# Shaping a helical minibinder to a HicB-like antitoxin

This site asks a binder to cover greasy side chains without stranding the charges beside them. The target, a HicB-like antitoxin domain from candidate-phyla bacteria, presents a helix mixing hydrophobic and acidic residues, a proline-rich loop and exposed strands. Every structure and binding outcome here is computed from modelled interfaces, not measured.

Target sequence: MKKTGTAHKIYNYIAIFDPAEEGGFNVSFPAFPGCVTFGKTFEEAKGKAREVLGLWLEELFARRERIPMRKSRPIIDEVEVTVRTR

Starting binder, 94 residues: GELTPAERAQFDRILPRFKAEAERRLEARAEEFRRLSETEVLRRVLRILRAVQREVLREEGISEEEFASLTQRGFSEFAGLMRQLMERFLAAGR

This is the structural model for those sequences.
Amino acid sequence: MKKTGTAHKIYNYIAIFDPAEEGGFNVSFPAFPGCVTFGKTFEEAKGKAREVLGLWLEELFARRERIPMRKSRPIIDEVEVTVRTR
Amino acid sequence: GELTPAERAQFDRILPRFKAEAERRLEARAEEFRRLSETEVLRRVLRILRAVQREVLREEGISEEEFASLTQRGFSEFAGLMRQLMERFLAAGR
């Protein structure tokens, strides 16, 4: 589909939701060191993640800084192995 | 995993400096924040935190890649600090 005259773009980045010791989730973005937030629940953390990322990108645009580009969604998973330790 | 002794030393230098400078700049603008919407306060706080991060990294001679690695391994401490700063100064906007 051809883009016609819009200034709006959709950006997708990985967010990591790490359970906090005190409850809730700490949120980070590997592509943007220092872009972090938190929420008391997963739903709250997701909402705050969208807000903080949006503001972070707006600031990068305002300063004409490079923004990491992604064409496809990466897959992140856990790989479990058992190794002999002696 | 865990931070190496060298990484621990770097982290222990960076966080207090980041905290002190961030608090100084945010406190200087706390009165201004009282007249702004919650979203605008968040924008101002993030802008200041980004600027402080860049300054501290430059002064410590730490690359973006090194910082990413440190904050990944020391994430709980870094996220806790960021949470404290945001809660303190977003609340000041009311």

The binder's helix 2 lies along the target's helix, helix 3 meets the loop around target P33, and helix 4 covers the strands. Each mutant is built from and compared with the incumbent, the best design so far.

## 1. F78L/M82E

F78L/M82E is predicted to bind worse. In the incumbent, binder F78 covers target G34 and V36, and M82 also leans on V36. The mutant cannot be placed reliably. A smaller side chain and a new charge may both suit this nonpolar patch poorly.

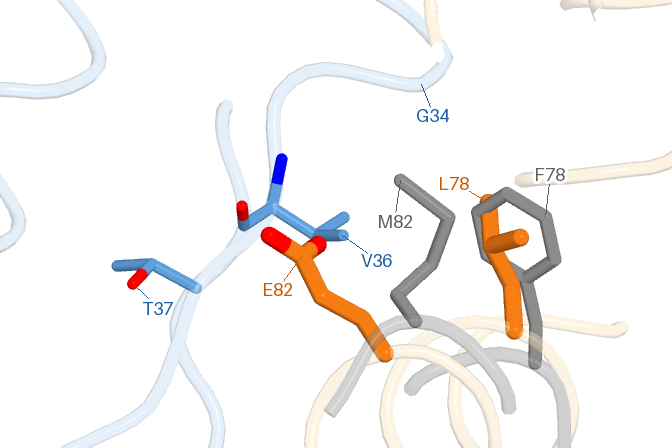
F78L/M82E near target G34, V36 and T37, with old side chains gray, new ones orange and target residues blue. In every panel, a dashed line is a polar contact in that particular model; the text follows the consensus of the predictions, so the two can differ.

## 2. E64R/F75M

With E64R/F75M, computed binding hardly moves, and the incumbent stays. Binder R64 gains a salt bridge to target E65, while M75 only grazes target S28, where phenylalanine lay against D18, N26 and S28. The changes may offset each other, or both may matter little.

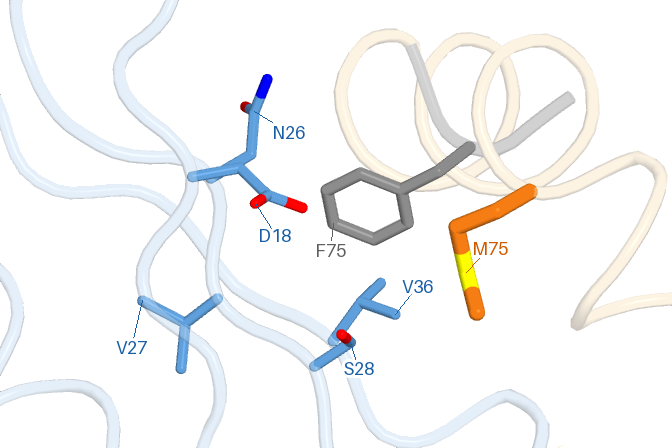
F75M beside target D18, N26 and S28.

## 3. F67P

F67P is predicted to diminish binding. Binder F67 rests against target P33, a favorable pairing of aromatic and proline rings, and the mutant has no dependable placement. Proline removes the aromatic face and a backbone hydrogen-bond donor, so it may harm both the contact and helix 3.

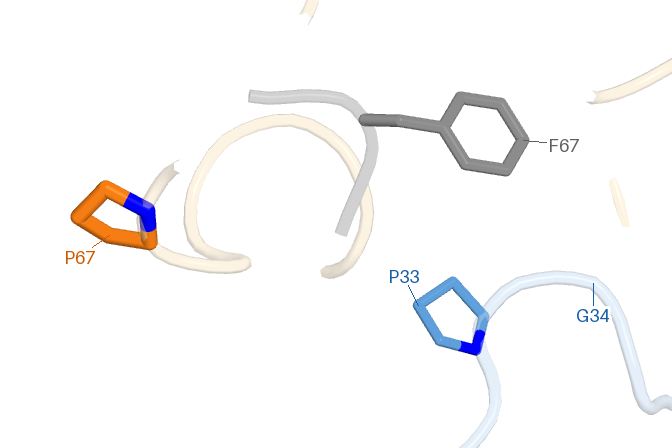
F67P overlaid on the earlier pose, with target P33 and G34.

## 4. L42I/R43E

L42I/R43E is expected to reduce affinity. Binder L42 touches target E51 and L55, while R43 lies across L55 and pairs with E58. The mutant's position is uncertain. Facing E58 with another acid is a plausible cause, though the isoleucine could contribute.

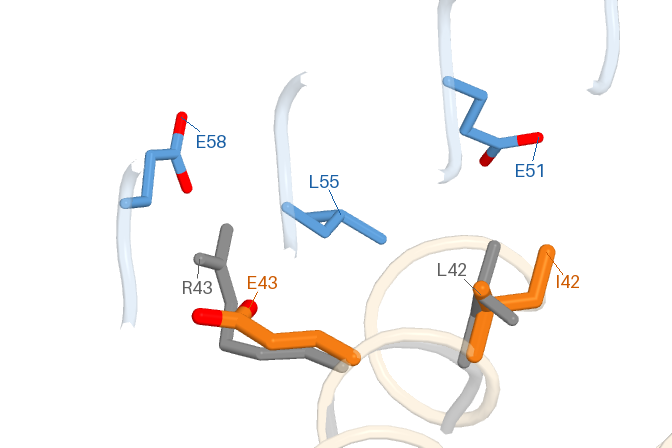
L42I/R43E overlaid on the earlier pose, with target E51, L55 and E58.

## 5. L46I/R83V

L46I/R83V leaves predicted binding about level and is not kept. Binder I46 still touches target L55 but trades V52 for W56, remaining in hydrophobic company. V83 keeps the contact with target F38 and gives up arginine's salt bridge to E22, so that bridge appears dispensable here.

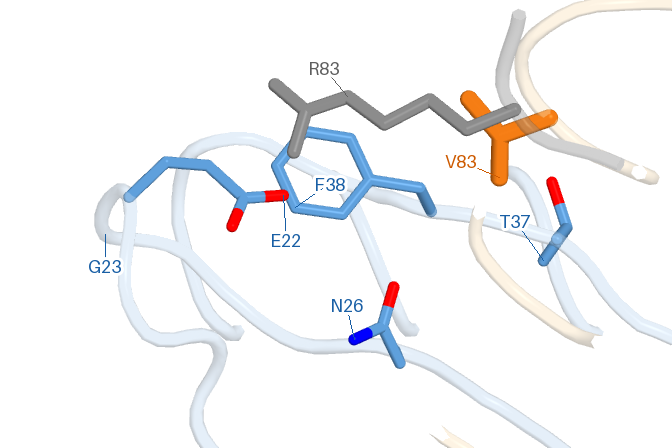
R83V near target E22, N26 and F38.

## 6. F75W

By the score, F75W is on a par with the incumbent, which stands. Tryptophan keeps the contacts with target N26 and S28 and adds a hydrogen bond to D18. An exposed hydrogen bond may earn little because water already satisfies both partners.

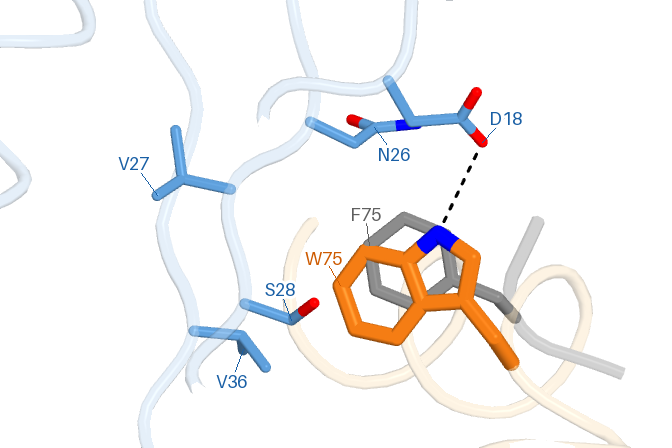
F75W beside target D18, N26 and S28.

## 7. E87D

E87D makes no appreciable difference to computed binding and is set aside. The shorter acid no longer reaches target F38, and binder M86 loses that ring too. These contacts at the end of helix 4 seem peripheral.

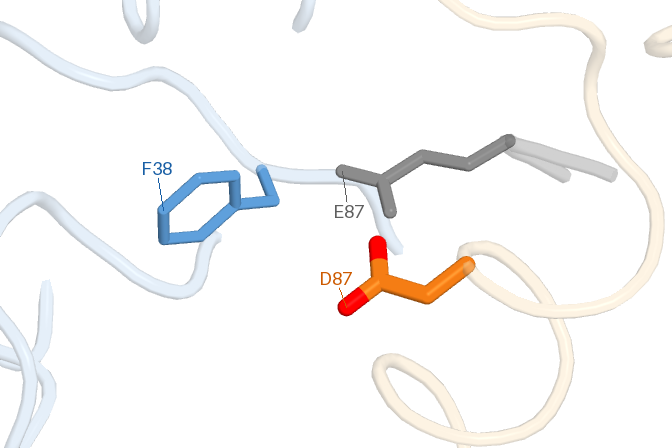
E87D beside target F38.

## 8. T71Y

T71Y is predicted to boost binding and becomes the incumbent. Threonine made no consistent contact, whereas tyrosine reaches target S28, P33 and V36. Its ring probably fills vacant space between loop and strands, outweighing contacts lost elsewhere, including binder A68 against P33.

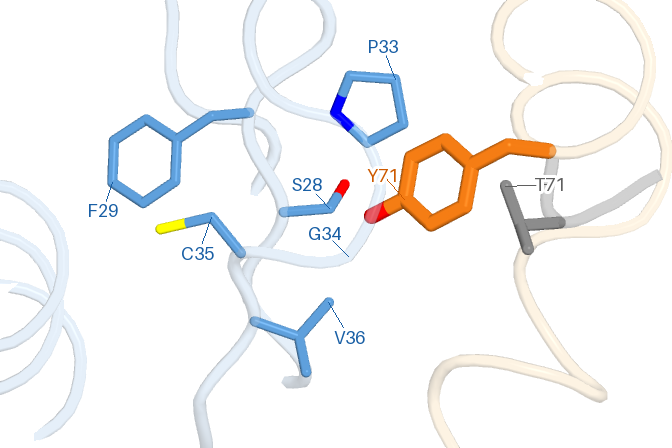
T71Y among target S28, P33 and V36.

## 9. T39S/M86A

Computed binding goes down sharply with T39S/M86A. In the incumbent, binder T39 hydrogen-bonds to target E51 and M86 now lies against V36. No trustworthy arrangement emerges for the mutant. Serine keeps a hydroxyl while alanine discards most of a hydrophobic side chain, making M86A the likelier cause, though neither is tested alone.

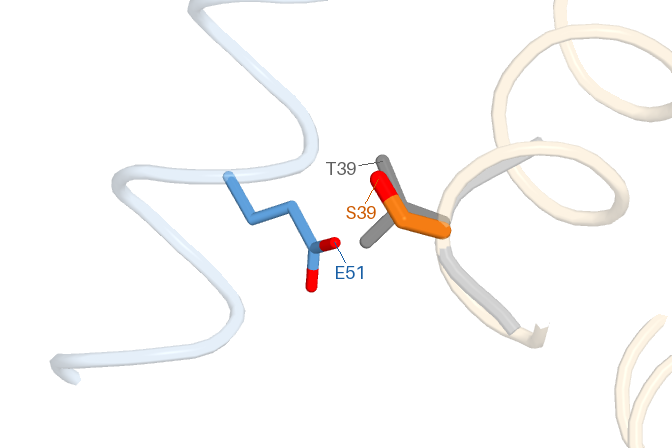
T39S overlaid on the earlier pose, with target E51.

## 10. R47H/R83Y

R47H/R83Y is predicted to bind far worse, and its docking is uncertain. Binder R47 had a salt bridge with target E59, while R83 paired with E22, hydrogen-bonded to N26 and touched F38. Neither a mostly neutral histidine nor a tyrosine can replace those charges. Since mutant 5 tolerates valine at 83, tyrosine's bulk or the combined loss may be responsible.

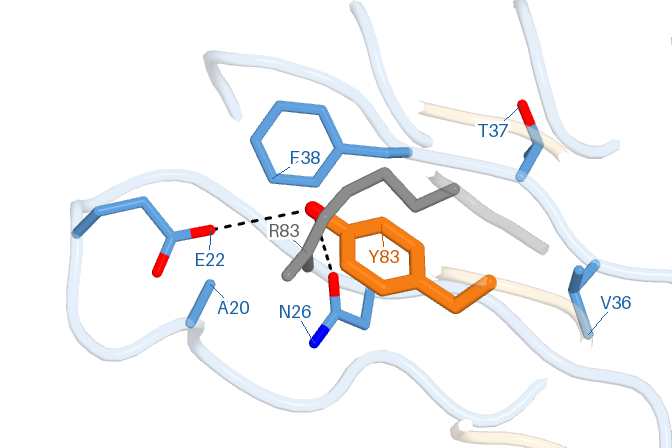
R83Y near target E22, N26 and F38.

## 11. R47H/Y71T

R47H/Y71T is inferior by the score. Binder H47 holds target E59 by a hydrogen bond instead of a salt bridge. T71 merely brushes target P33 and leaves S28 and V36. Undoing the gain of mutant 8 could explain the result, so histidine's own cost remains unknown.

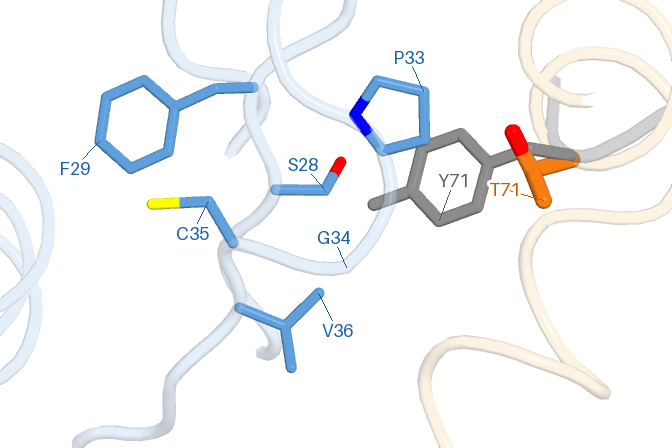
Y71T among target S28, P33 and V36.

## 12. R43L/F67M

R43L/F67M is expected to reduce affinity greatly, and the complex cannot be modelled with confidence. Leucine might still cover target L55 but cannot pair with E58 as binder R43 did. Methionine lacks the flat face that F67 offered target P33. Keeping hydrophobic character evidently falls short at one or both positions.

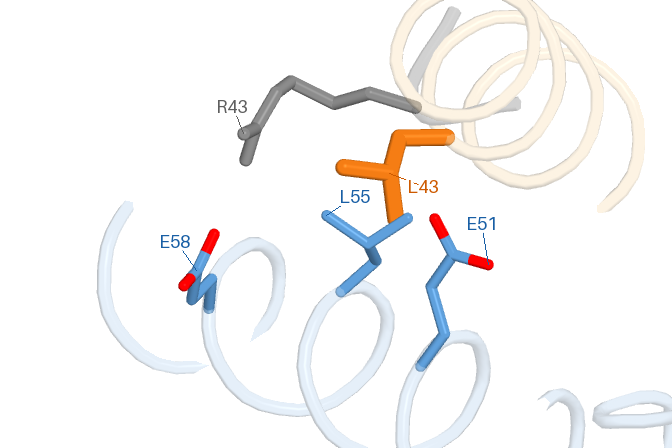
R43L overlaid on the earlier pose, with target E51, L55 and E58.

## 13. M82S

M82S is predicted to diminish binding. Methionine covered target G34 and V36, but serine scarcely reaches V36, and binder F78 also loses G34. This lone mutation suggests that position 82 needs nonpolar reach, consistent with mutant 1.

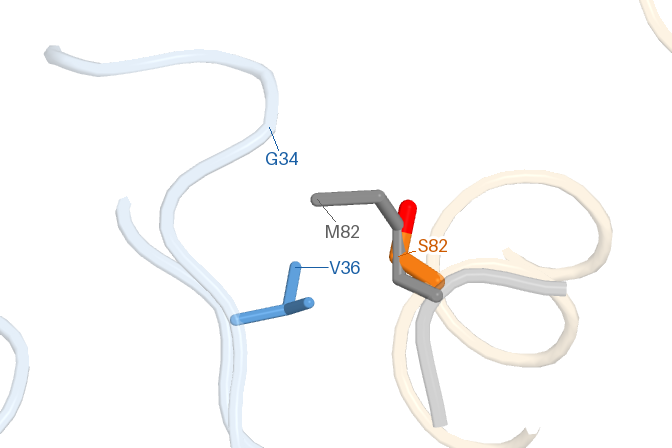
M82S beside target G34 and V36.

## 14. R43S/R83V

For R43S/R83V, computed binding goes down steeply and no reliable binding mode remains. The binder gives up the arginines that paired with target E58 and E22. R83V was tolerated in mutant 5, so suspicion falls on R43S, although the partner mutation and background differ.

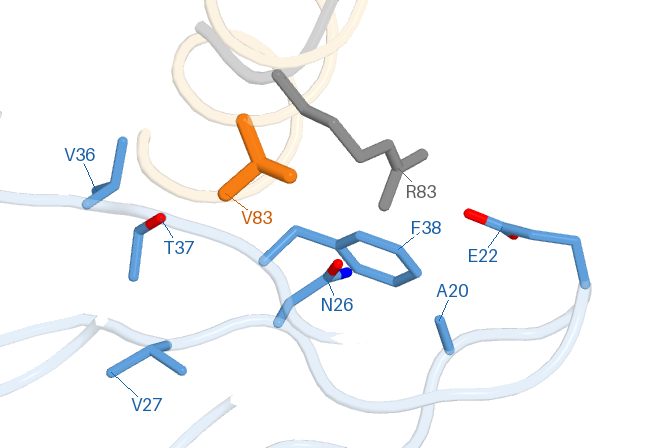
R83V near target E22, N26 and F38.

## 15. Q72N/F75D

Q72N/F75D is superior by the score, and both mutations carry forward. Binder Q72 had no lasting contact, but N72 sits against target P30 and hydrogen-bonds to its backbone. D75 abandons phenylalanine's contact with target S28. The new grip on the loop is a plausible source of the gain, but neither mutation is isolated.

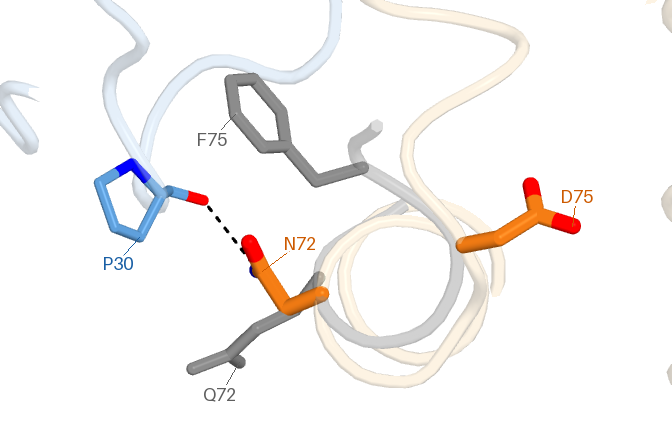
Q72N/F75D near target P30, with the old binder overlaid on the new pose.

## 16. R54H/A79M

R54H/A79M is predicted to bind worse. Binder M79 settles against target S28 and V36, where alanine only skimmed V36, but H54 loses arginine's salt bridge to target E65. The added nonpolar contact may not repay the lost charge pair.

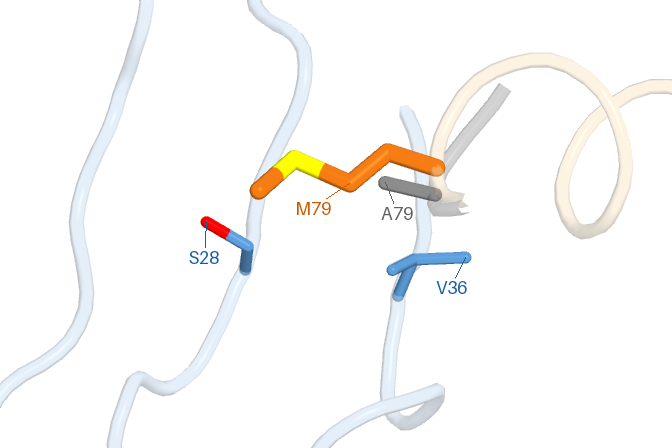
A79M beside target S28 and V36.

## 17. R54N/F78V

R54N/F78V is predicted to diminish binding severely. Binder N54 no longer holds target E65, and V78 falls away from G34, while M82 and M86 pick up contacts with target V36 and T37. Glycine leaves backbone exposed for a broad ring to cover, so shrinking F78 may compound the missing salt bridge.

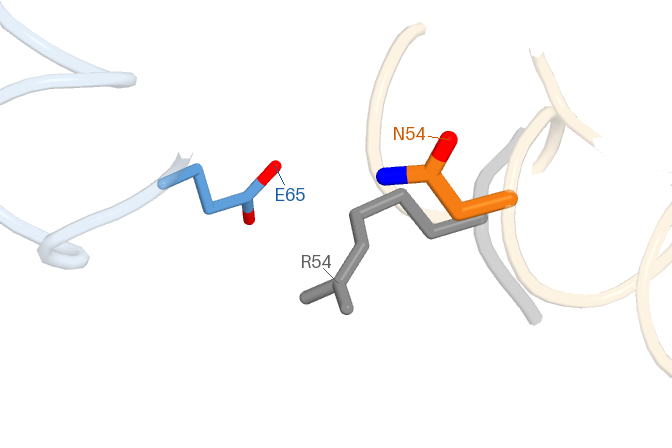
R54N beside target E65.

## 18. L46I/A68R

L46I/A68R is expected to enhance affinity and takes over as incumbent. Binder A68 touched only target P33, whereas R68 stretches along target A31, P33 and P68 and hydrogen-bonds to the A31 backbone. I46 again trades target V52 for W56. That shift accompanied no gain in mutant 5, which points toward the arginine without proving it.

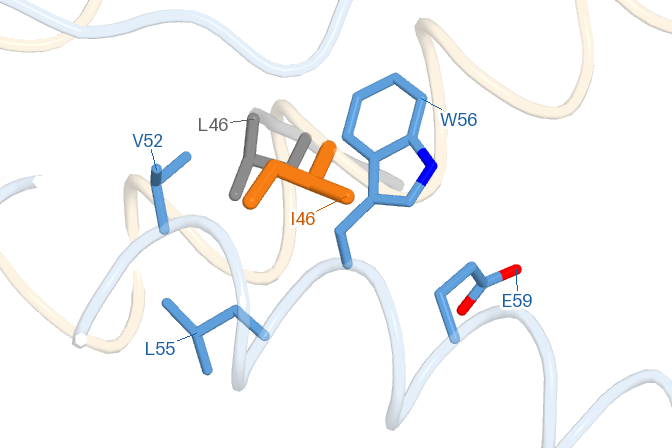
L46I among target V52, L55 and W56.

## 19. Y71W/M82L

Computed binding goes down with Y71W/M82L. Binder Y71 by now touches only target P33; tryptophan adds P30, G34, V36 and a hydrogen bond to the F29 backbone. L82 keeps target G34 but exchanges W56 for V36, and binder R68 loses its close fit against A31. Crowding or the loss of methionine's reach may matter, but the contacts do not clearly explain the decline.

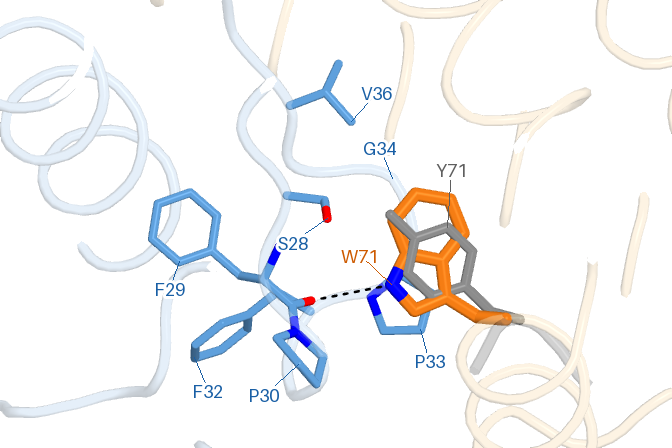
Y71W near target F29, P30, P33 and V36.

## What this target wants

The best design is mutant 18, carrying L46I/A68R/T71Y/Q72N/F75D. It is predicted to bind far better than the start, with a confidently modelled interface.

Final binder: GELTPAERAQFDRILPRFKAEAERRLEARAEEFRRLSETEVLRRVIRILRAVQREVLREEGISEEEFRSLYNRGDSEFAGLMRQLMERFLAAGR

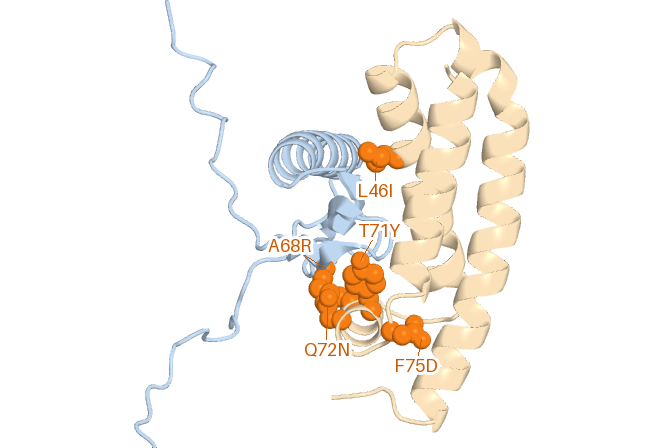
The final complex, with the target pale blue, the binder pale orange and side chains that differ from the start as orange spheres.

Along the target's helix, the predictions favor hydrophobic binder residues at 42 and 46 over L55, flanked by arginines at 43, 47, 50 and 54 facing target E58, E59 and E65. Every replacement of R43, R47 or R54 fares worse, though always alongside another mutation, and R50 is untested.

At the target's loop, they favor aromatic binder residues at 67 and 71 against P33, with tyrosine at 71 the clearest single gain. Arginine at 68 and asparagine at 72 appear to help by reaching the loop's backbone.

Over target G34 and V36, they favor keeping binder F78, M82 and probably M86. Binder positions 75 and 87 look forgiving, while 83 may depend on context. Avoid proline within helix 3, small or charged replacements over this nonpolar patch, and stripping positive charge from opposite the target's glutamates. Extra contacts alone do not ensure better predicted binding.